# Nanobody mutations against a GyrI-like domain

The target was a GyrI-like small molecule binding domain-containing protein from Bacteroidaceae.

Target sequence: MEGELKINGKDMYAEYGMFLTEKSQGDYFNLSELLKPSKMKPYTSVSFREENGEKLPEKLPEPKREARDFQLYVAIVGDTPELFSAKYAAVMQLLSSGWLNMDISLTGRTYKVYYQECTAYEPLTGTEDGEVICRMKLKFREPNPEF

Starting nanobody, numbered sequentially like the target: QVQLVESGGGSVQAGGSLRLSCAASGNTYLIRIYGWFRQAPGKEREGVAALRNVGDRTYYADSVKGRFTVSLDNAKNTVYLQMNSLKPEDTALYYCAARDGLTSRGLLDPDKYDYWGQGTQVTVSA

Modelled complex:
Amino acid sequence: MEGELKINGKDMYAEYGMFLTEKSQGDYFNLSELLKPSKMKPYTSVSFREENGEKLPEKLPEPKREARDFQLYVAIVGDTPELFSAKYAAVMQLLSSGWLNMDISLTGRTYKVYYQECTAYEPLTGTEDGEVICRMKLKFREPNPEF
Amino acid sequence: QVQLVESGGGSVQAGGSLRLSCAASGNTYLIRIYGWFRQAPGKEREGVAALRNVGDRTYYADSVKGRFTVSLDNAKNTVYLQMNSLKPEDTALYYCAARDGLTSRGLLDPDKYDYWGQGTQVTVSA
């Protein structure tokens, strides 16, 4: 739990009870999202109506990569509804604060991203006890992916 | 895939102590919940103790509260069951089990666990 996810130097589990998760054992969604290579920018080309295909330079220029989006499943745990609410609000404020440097132990890499949206929210606890747990799918944009 | 290997079973006189160990290996990334279960001859498998790694929460069957302690060594990926003040009715085959999941529901329900060890025998003589 601790050391699995750091954002801007903060251990997200120690600070806010937030950690990386999946829907079930054997899923590799987070790993797949992190390792999927970015799309290449298309080359500039010319297409003539009278000819098949397109025209490109004899030597292709150095290929450039698109920015990429990726999504991660996370969970947030609070011992009481009040503690959960405070942790949740603090996480959402951090995510909305601009540039995020995310250190992810699963890949051993740091990602410079900004937060875009939450694409799924799942409460995991009912009203039967004080503990509150949610699972979320968070979408980030990496403007300059390494691969 | 997760592999679980129990050790530490044996025979002891009533009032004695034993410590069971369960080493977990393989893809344990999502394993947040460990449980100890037992089955006496002719009886259903029953939950004894469970640990949820999120918040280090522990849960015990009423029959063992105050006598048994479950713990986890994260560095060794090993779960322990310390059994004190043992009684003849504690005699059973003890199983380590593991699952994913984040909530505290069904922690002593064997049907909620996906991975199981082969078991280690505990025998308590009068």
């Amino acid at each position: 739990m601790e050391g699995e996810l750091k954002i801007n130097g903060k251990d997200m589990y120690a600070e806010y009870g937030m950690f990386l998760t999946e829907k079930s054992q054997g899923d590799y969604f987070n790993l797949s999202e992190l390792l999927k290579p970015s799309k290449m920018k298309p080359y500039t080309s010319v297409s003539f109506r009278e000819e098949n295909g397109e025209k490109l330079p004899e030597k292709l220029p150095e290929p450039k990569r698109e920015a990429r989006d990726f999504q991660l499943y996370v969970a947030i745990v609070g011992d009481t509804p009040e503690l959960f609410s405070a942790k949740y609000a603090a996480v959402m404020q951090l995510l909305s604060s601009g540039w995020l440097n995310m250190d992810i132990s699963l890949t051993g890499r740091t990602y410079k991203v900004y937060y875009q949206e939450c694409t799924a929210y799942e409460p995991l606890t009912g009203t039967e006890d004080g503990e509150v747990i949610c699972r979320m799918k968070l979408k980030f944009r990496e403007p300059n992916p390494e691969f | 895939q997760v592999q679980l290997v129990e050790s530490g079973g044996g025979s002891v006189q009533a009032g004695g102590s034993l410590r069971l160990s369960c080493a977990a290996s393989g893809n344990t990334y999502l394993i947040r919940i460990y449980g100890w279960f037992r089955q006496a001859p002719g009886k259903e498998r029953e939950g004894v103790a469970a640990l949820r790694n999120v918040g280090d929460r522990t849960y015990y069957a009423d029959s063992v509260k105050g006598r048994f302690t479950v713990s986890l060594d994260n560095a060794k990926n090993t779960v322990y069951l310390q059994m004190n003040s043992l009684k003849p009715e504690d005699t059973a085959l003890y199983y380590c089990a593991a699952r994913d999941g984040l909530t505290s529901r069904g922690l002593l329900d064997p049907d909620k666990y996906d991975y199981w060890g082969q078991g280690t025998q505990v025998t308590v003589s009068a």

Every structure here, and every gain, loss or tie in binding, was computed rather than measured.

## The loops around target F19

Trial 1, N27H/L30K/L102W, made the binder a far worse predicted partner than the starting design, which served as the first reference. Binder N27 had hydrogen-bonded to target Q25 and Y28, L30 had rested against target T21, E22 and Q25, and L102 had sat among target F19, L124 and I133. Tryptophan may have been too bulky for that hydrophobic patch, but the variant had no reliable pose to check.

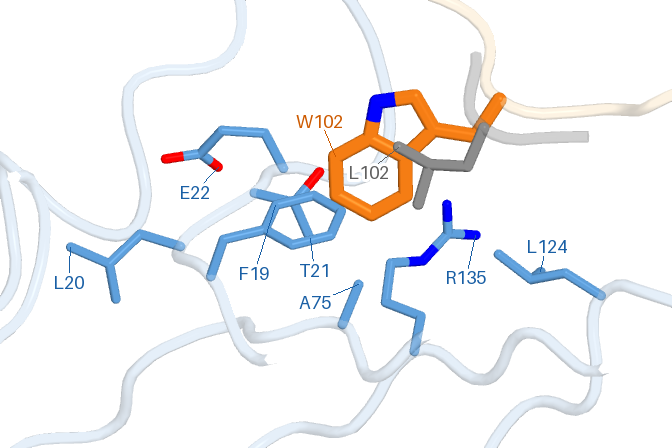
L102W overlaid on the reference pose near target F19, L124 and R135, with the old side chain gray, the new one orange and target residues blue. Dashes in these pictures mark polar contacts in a single prediction; some don't hold up in repeat predictions, and the text doesn't count them.

In trial 2, the V54S/R105K complex was modelled as much looser than the reference, with no dependable placement. Binder V54 had covered target F19 and V77, a greasy surface poorly suited to serine. Lysine kept the charge of binder R105 but may not have reproduced its salt bridge to target E128 or its hydrogen bond to the L124 backbone.

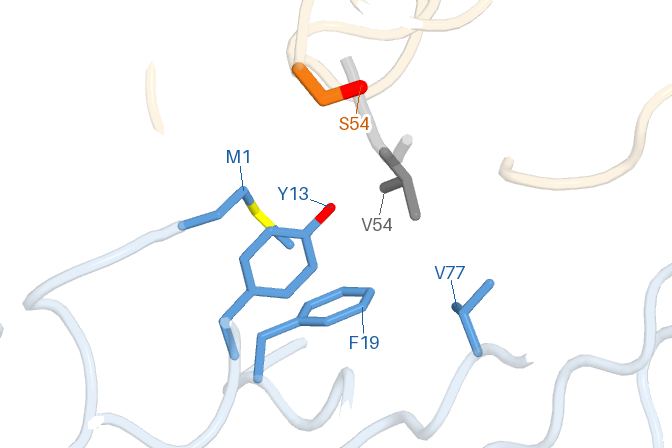
V54S superimposed on the reference pose, beside target Y13, F19 and V77.

With R52P/D100G/L102Y in trial 3, the target was expected to find the binder a far looser partner. The pose became uncertain. Proline could not replace binder R52's salt bridge to target E131, glycine removed the side chain that had hydrogen-bonded to the target Q25 backbone, and tyrosine brought bulk and a hydroxyl to the hydrophobic patch. Any of these could have mattered.

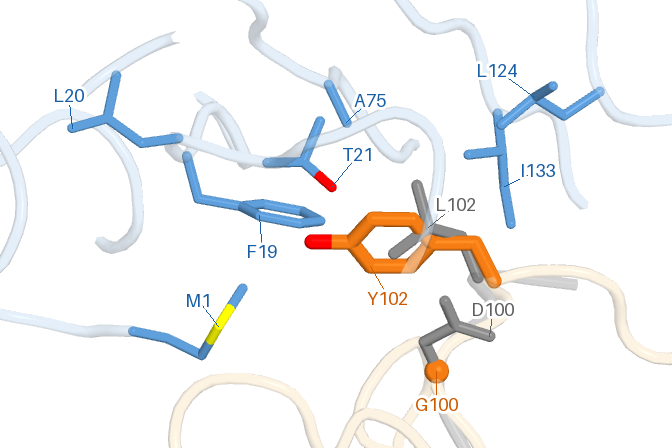
L102Y and D100G overlaid on the reference pose, with target F19, L124 and I133.

## CDR1 and the target's T21 to Y28 stretch

The L30P/V54P variant of trial 4 was predicted to bind about as well as the reference and was not kept. Binder P30 still met target E22 and Q25 but lost T21, while P54 held target F19 and traded V77 for M1 and Y13. Binder Y29 gained hydrogen bonds to target E22 and G26, and binder R32 reached F19, but R105 lost its backbone partner. Gains and losses may have cancelled, with proline nonpolar enough to stand in for valine.

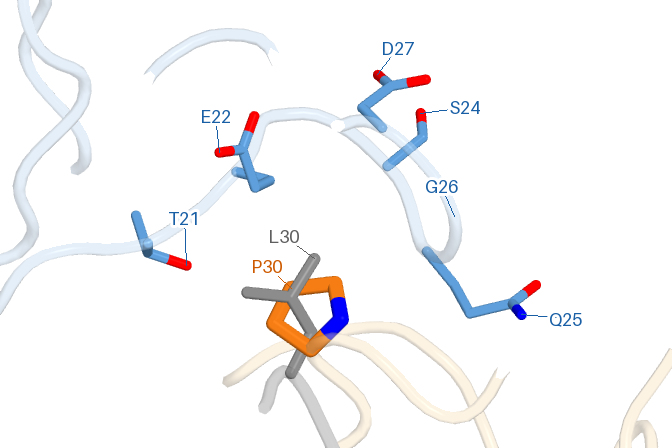
L30P alongside target T21, E22 and Q25.

Trial 5 introduced Y29W/R52N/R57Y, and computed binding fell sharply, leaving no trustworthy pose. Binder Y29 had only grazed the target, whereas R52 had paired with target E131, and R57 with both D79 and E131. Removing both positive charges from this acidic patch seemed the likeliest cause, although the tryptophan was not tested alone.

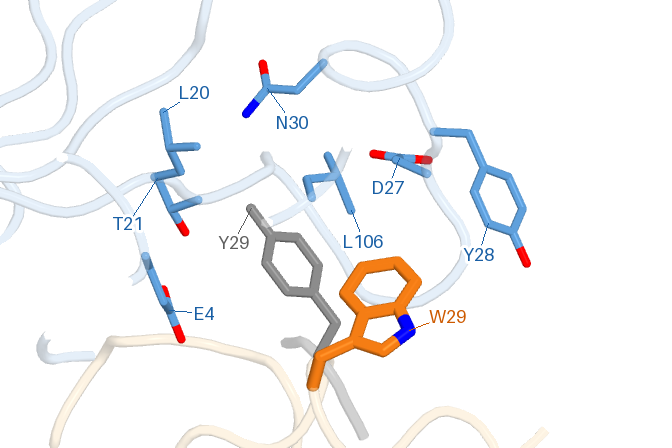
Y29W placed on the reference pose, near target T21, Y28 and L106.

Trial 6, L30S/Y115F, improved predicted binding and became the reference. Serine at binder position 30 kept only the contact with target E22, while F115 settled against target Q25, which the tyrosine had merely brushed. Binder N27 also leaned onto target Y28, and binder Y29 hydrogen-bonded to target N30. A small polar residue may have suited this polar stretch, but the two mutations could not be credited separately.

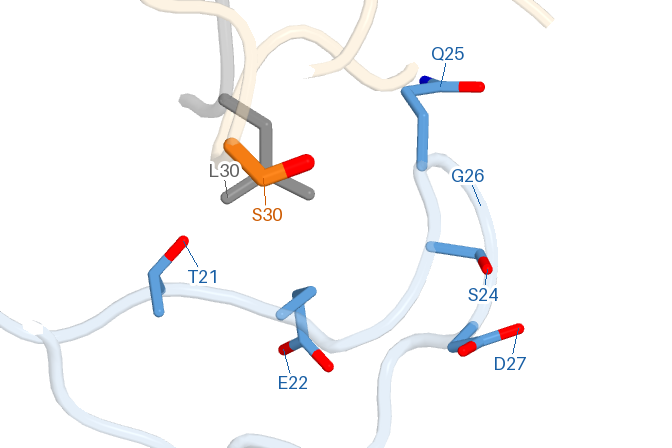
L30S beside target T21, E22 and Q25.

In trial 7, the S30N/I31M/R105Y complex was computed to be much tighter, and it became the reference, carrying Y115F forward. Binder N30 kept the target E22 contact and added a hydrogen bond to T21, while M31 lay against target Q25 as isoleucine had. Binder Y105 rested on target T125, replacing arginine's hydrogen bond to the L124 backbone.

Nearby, binder N27 gained a hydrogen bond to the target G26 backbone, and the Y29 backbone gained one to target Q25. Better polar pairing along CDR1 plausibly outweighed the lost contacts of binder Y29 with target N30, V54 with V77, and F115 with Q25, though no mutation was isolated.

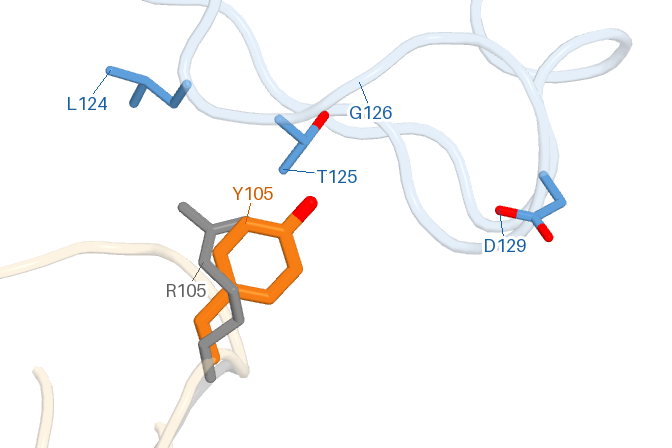
R105Y next to target L124, T125 and G126.

Given R32W/D100H in trial 8, the target was predicted to hold the binder far more loosely. Binder W32 kept target M1 and F19 and added T21, but lost arginine's hydrogen bond to the L20 backbone. Binder H100 stayed against target S24 and Q25, hydrogen-bonding to the E22 backbone instead of Q25's. Binder N27 and Y29 also lost hydrogen bonds to target G26 and Q25, respectively, suggesting that the larger rings had disturbed CDR1's fit.

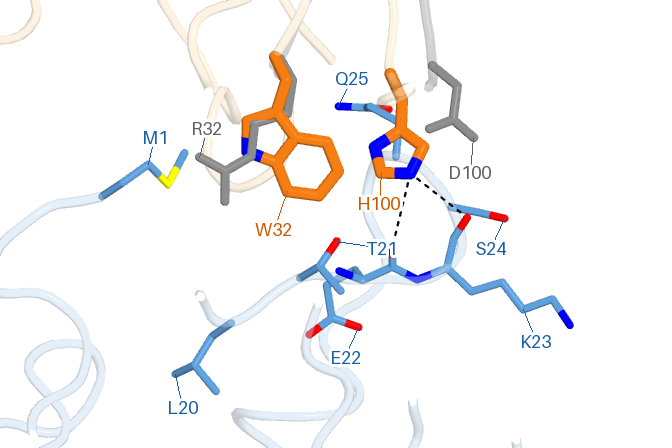
R32W and D100H, with target M1, L20, E22 and Q25.

The N30S/L102K/Y105F variant of trial 9 bound much worse in the prediction and could not be placed reliably. Serine undid the asparagine that had hydrogen-bonded to target T21, and phenylalanine dropped the hydroxyl from the ring beside T125. Lysine was the stronger suspect, since it put a charge where binder L102 had met hydrophobic target F19 and L124.

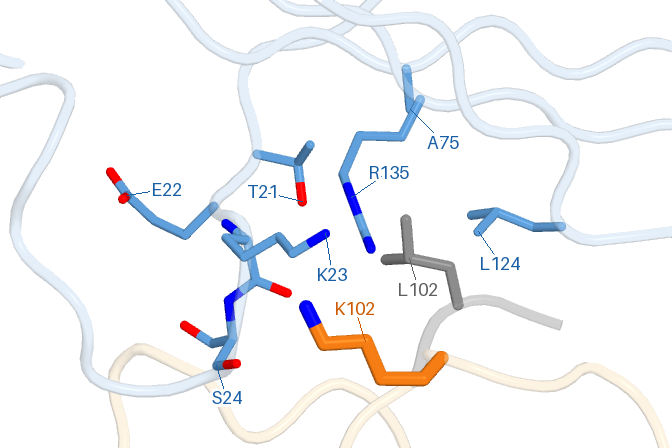
L102K overlaid on the reference pose, near target A75, L124 and R135.

## CDR2 and the acidic patch

With N53F/R57N installed in trial 10, the binder was expected to engage the target far less readily. Binder N53 had hardly reached target M1, and phenylalanine found no lasting contact. Neither did N57, so the salt bridges to target D79 and E131 were gone. Binder Y29 also lost its backbone hydrogen bonds, and new contacts from binder N30, V54 and L102 did not compensate. The missing charge was a plausible cause.

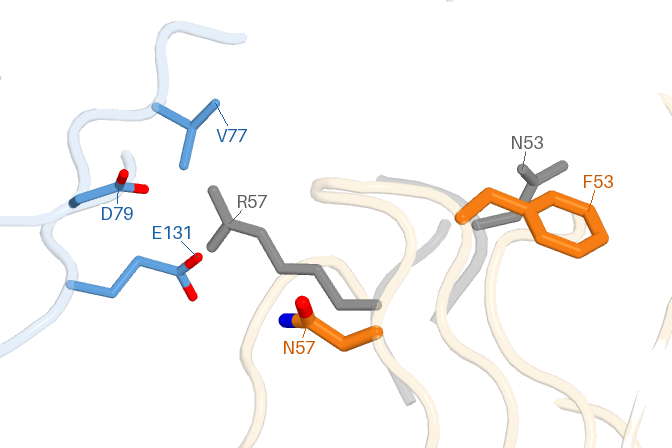
R57N and N53F, with target V77, D79 and E131.

Trial 11, R32A/R52M/Y105R, greatly weakened predicted binding and left the pose unresolved. Alanine removed binder R32's reach to target M1, F19 and the L20 backbone, while methionine could not form a salt bridge with target E131. Arginine at binder position 105 replaced the ring on target T125, but earlier references had tolerated it, making the other mutations likelier culprits.

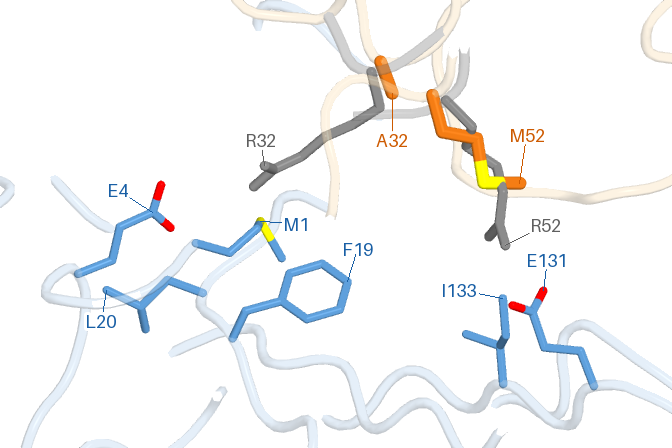
R32A and R52M superimposed on the reference pose, with target F19, L20 and E131.

## The side chains of CDR1 and CDR3

In trial 12, the Y29K/D100L complex was modelled as far looser than the reference, without a credible pose. By then binder Y29 lay across target E22, G26, D27, Y28 and L106, a broad surface that a slender lysine would probably cover poorly. Leucine also lacked the carboxylate with which binder D100 had hydrogen-bonded to the target Q25 backbone.

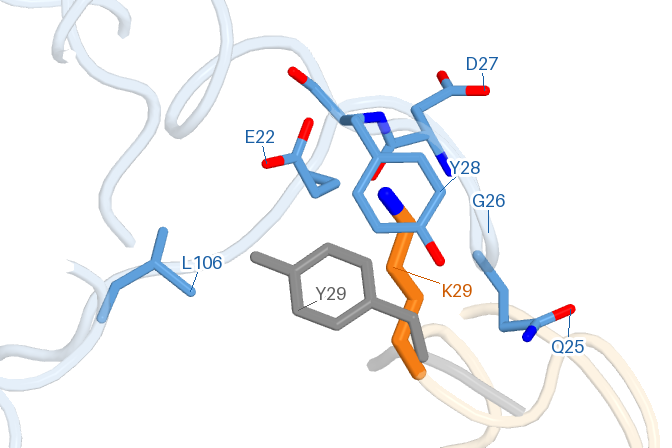
Y29K overlaid on the reference pose, among target E22, G26, D27, Y28 and L106.

Once M31I/G55D/T103E went in for trial 13, the target had a much looser predicted partner, whose placement was uncertain. Isoleucine had already served at binder position 31 against target Q25. Binder G55 had hydrogen-bonded through its backbone to target Y13, and T103 had rested on target L124 and T125. Acidic side chains could have crowded these sites or been repelled by the negatively charged target.

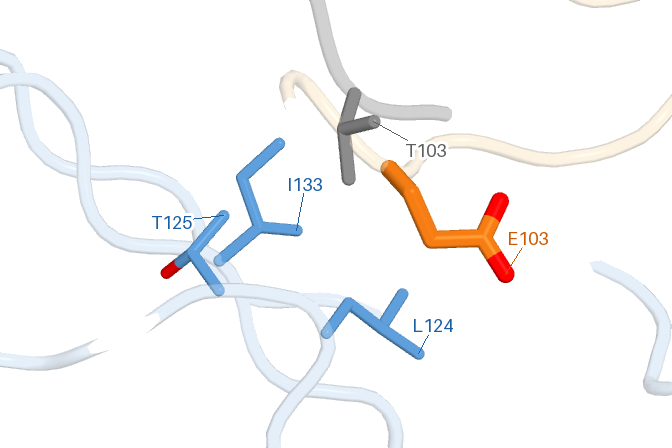
T103E beside target L124, T125 and I133.

The T28V/Y29R variant of trial 14 was predicted to bind worse, though the drop was not drastic. Binder position 28 only skimmed target Q25 with either side chain. Binder R29 retained just target Y28 from tyrosine's broad footprint and lost the backbone hydrogen bonds to Q25 and G26, while binder N30 lost its bond to target T21. The tyrosine ring may therefore have helped seat the surrounding loop.

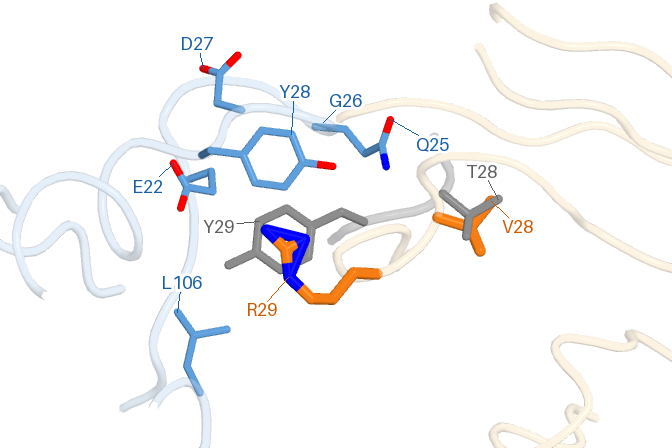
Y29R and T28V near target Q25, G26, Y28 and L106.

Trial 15 brought in R32K/R52K/T103R, and computed binding dropped steeply, with no convincing pose. The lysines preserved charge but lacked arginine's flat, multi-donor head, which may have mattered at the target L20 backbone and E131. Arginine at binder position 103 was also much larger than the threonine against target L124 and T125, so the cause stayed ambiguous.

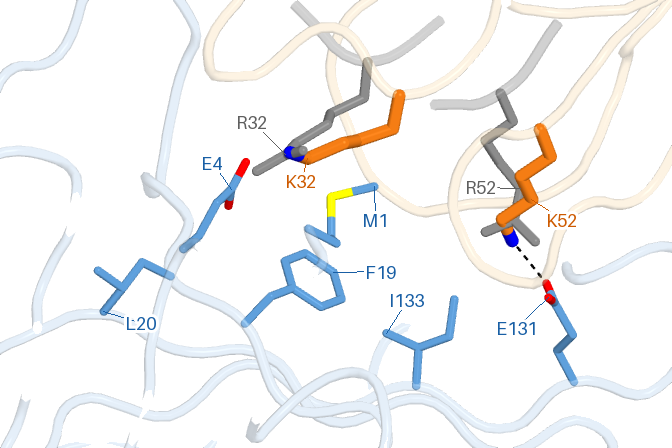
R32K and R52K, with target F19, L20 and E131.

Trial 16, N30G/T103E, made predicted binding far worse. Binder G30 lost the hydrogen bond to target T21 and the contact with E22, retaining only a faint touch on Q25. Binder E103 lost target T125 and scarcely reached L124. Binder N27 and Y29 also lost their hydrogen bonds to target G26, though L102 regained I133. Both loops appeared to have lost part of their hold.

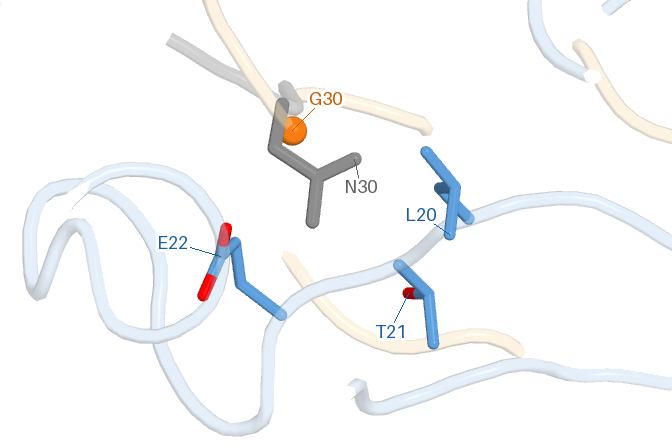
N30G next to target L20, T21 and E22.

In trial 17, the R57K/Y105S/F115V complex was expected to be much looser than the reference. Binder K57 lay near target D79, D129 and E131 without forming arginine's salt bridges, suggesting that charge alone was insufficient. Binder S105 lost the target T125 contact, V115 lost phenylalanine's marginal touch on Q25, and binder N27 no longer rested against target G26.

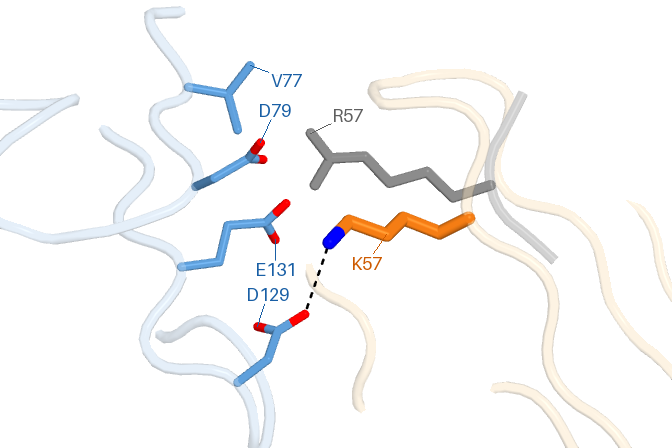
R57K facing target D79, D129 and E131.

## The whole interface

The best design came from trial 7 and carried L30N/I31M/R105Y/Y115F relative to the start. It was predicted to bind far better, with a confidently modelled interface.

Final sequence: QVQLVESGGGSVQAGGSLRLSCAASGNTYNMRIYGWFRQAPGKEREGVAALRNVGDRTYYADSVKGRFTVSLDNAKNTVYLQMNSLKPEDTALYYCAARDGLTSYGLLDPDKYDFWGQGTQVTVSA

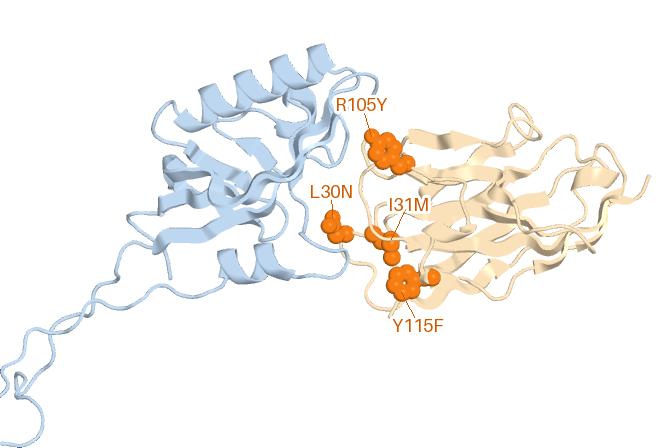
The final complex, with the target pale blue, the binder pale orange and side chains differing from the start as orange spheres.

Because mutations came in groups, single-position preferences remained inferences. Along the target's L20 to Y28 stretch, the predictions favored hydrogen-bonding side chains at binder N27, N30, R32 and D100, a broad ring at Y29, and a nonpolar residue at 31 against target Q25. At the acidic D79 and E131, they favored arginine at binder positions 52 and 57. Around target F19, L124 and T125, they favored a compact nonpolar residue at binder 54, leucine at 102, threonine at 103 and tyrosine at 105, with G55 retained beside target Y13.

The changes to avoid, judging by the predictions, were replacing binder R32, R52 or R57, even with lysine, putting aromatic bulk or charge at 102, adding charge at 29, 55 or 103, and stripping the side chain from 30 or 100.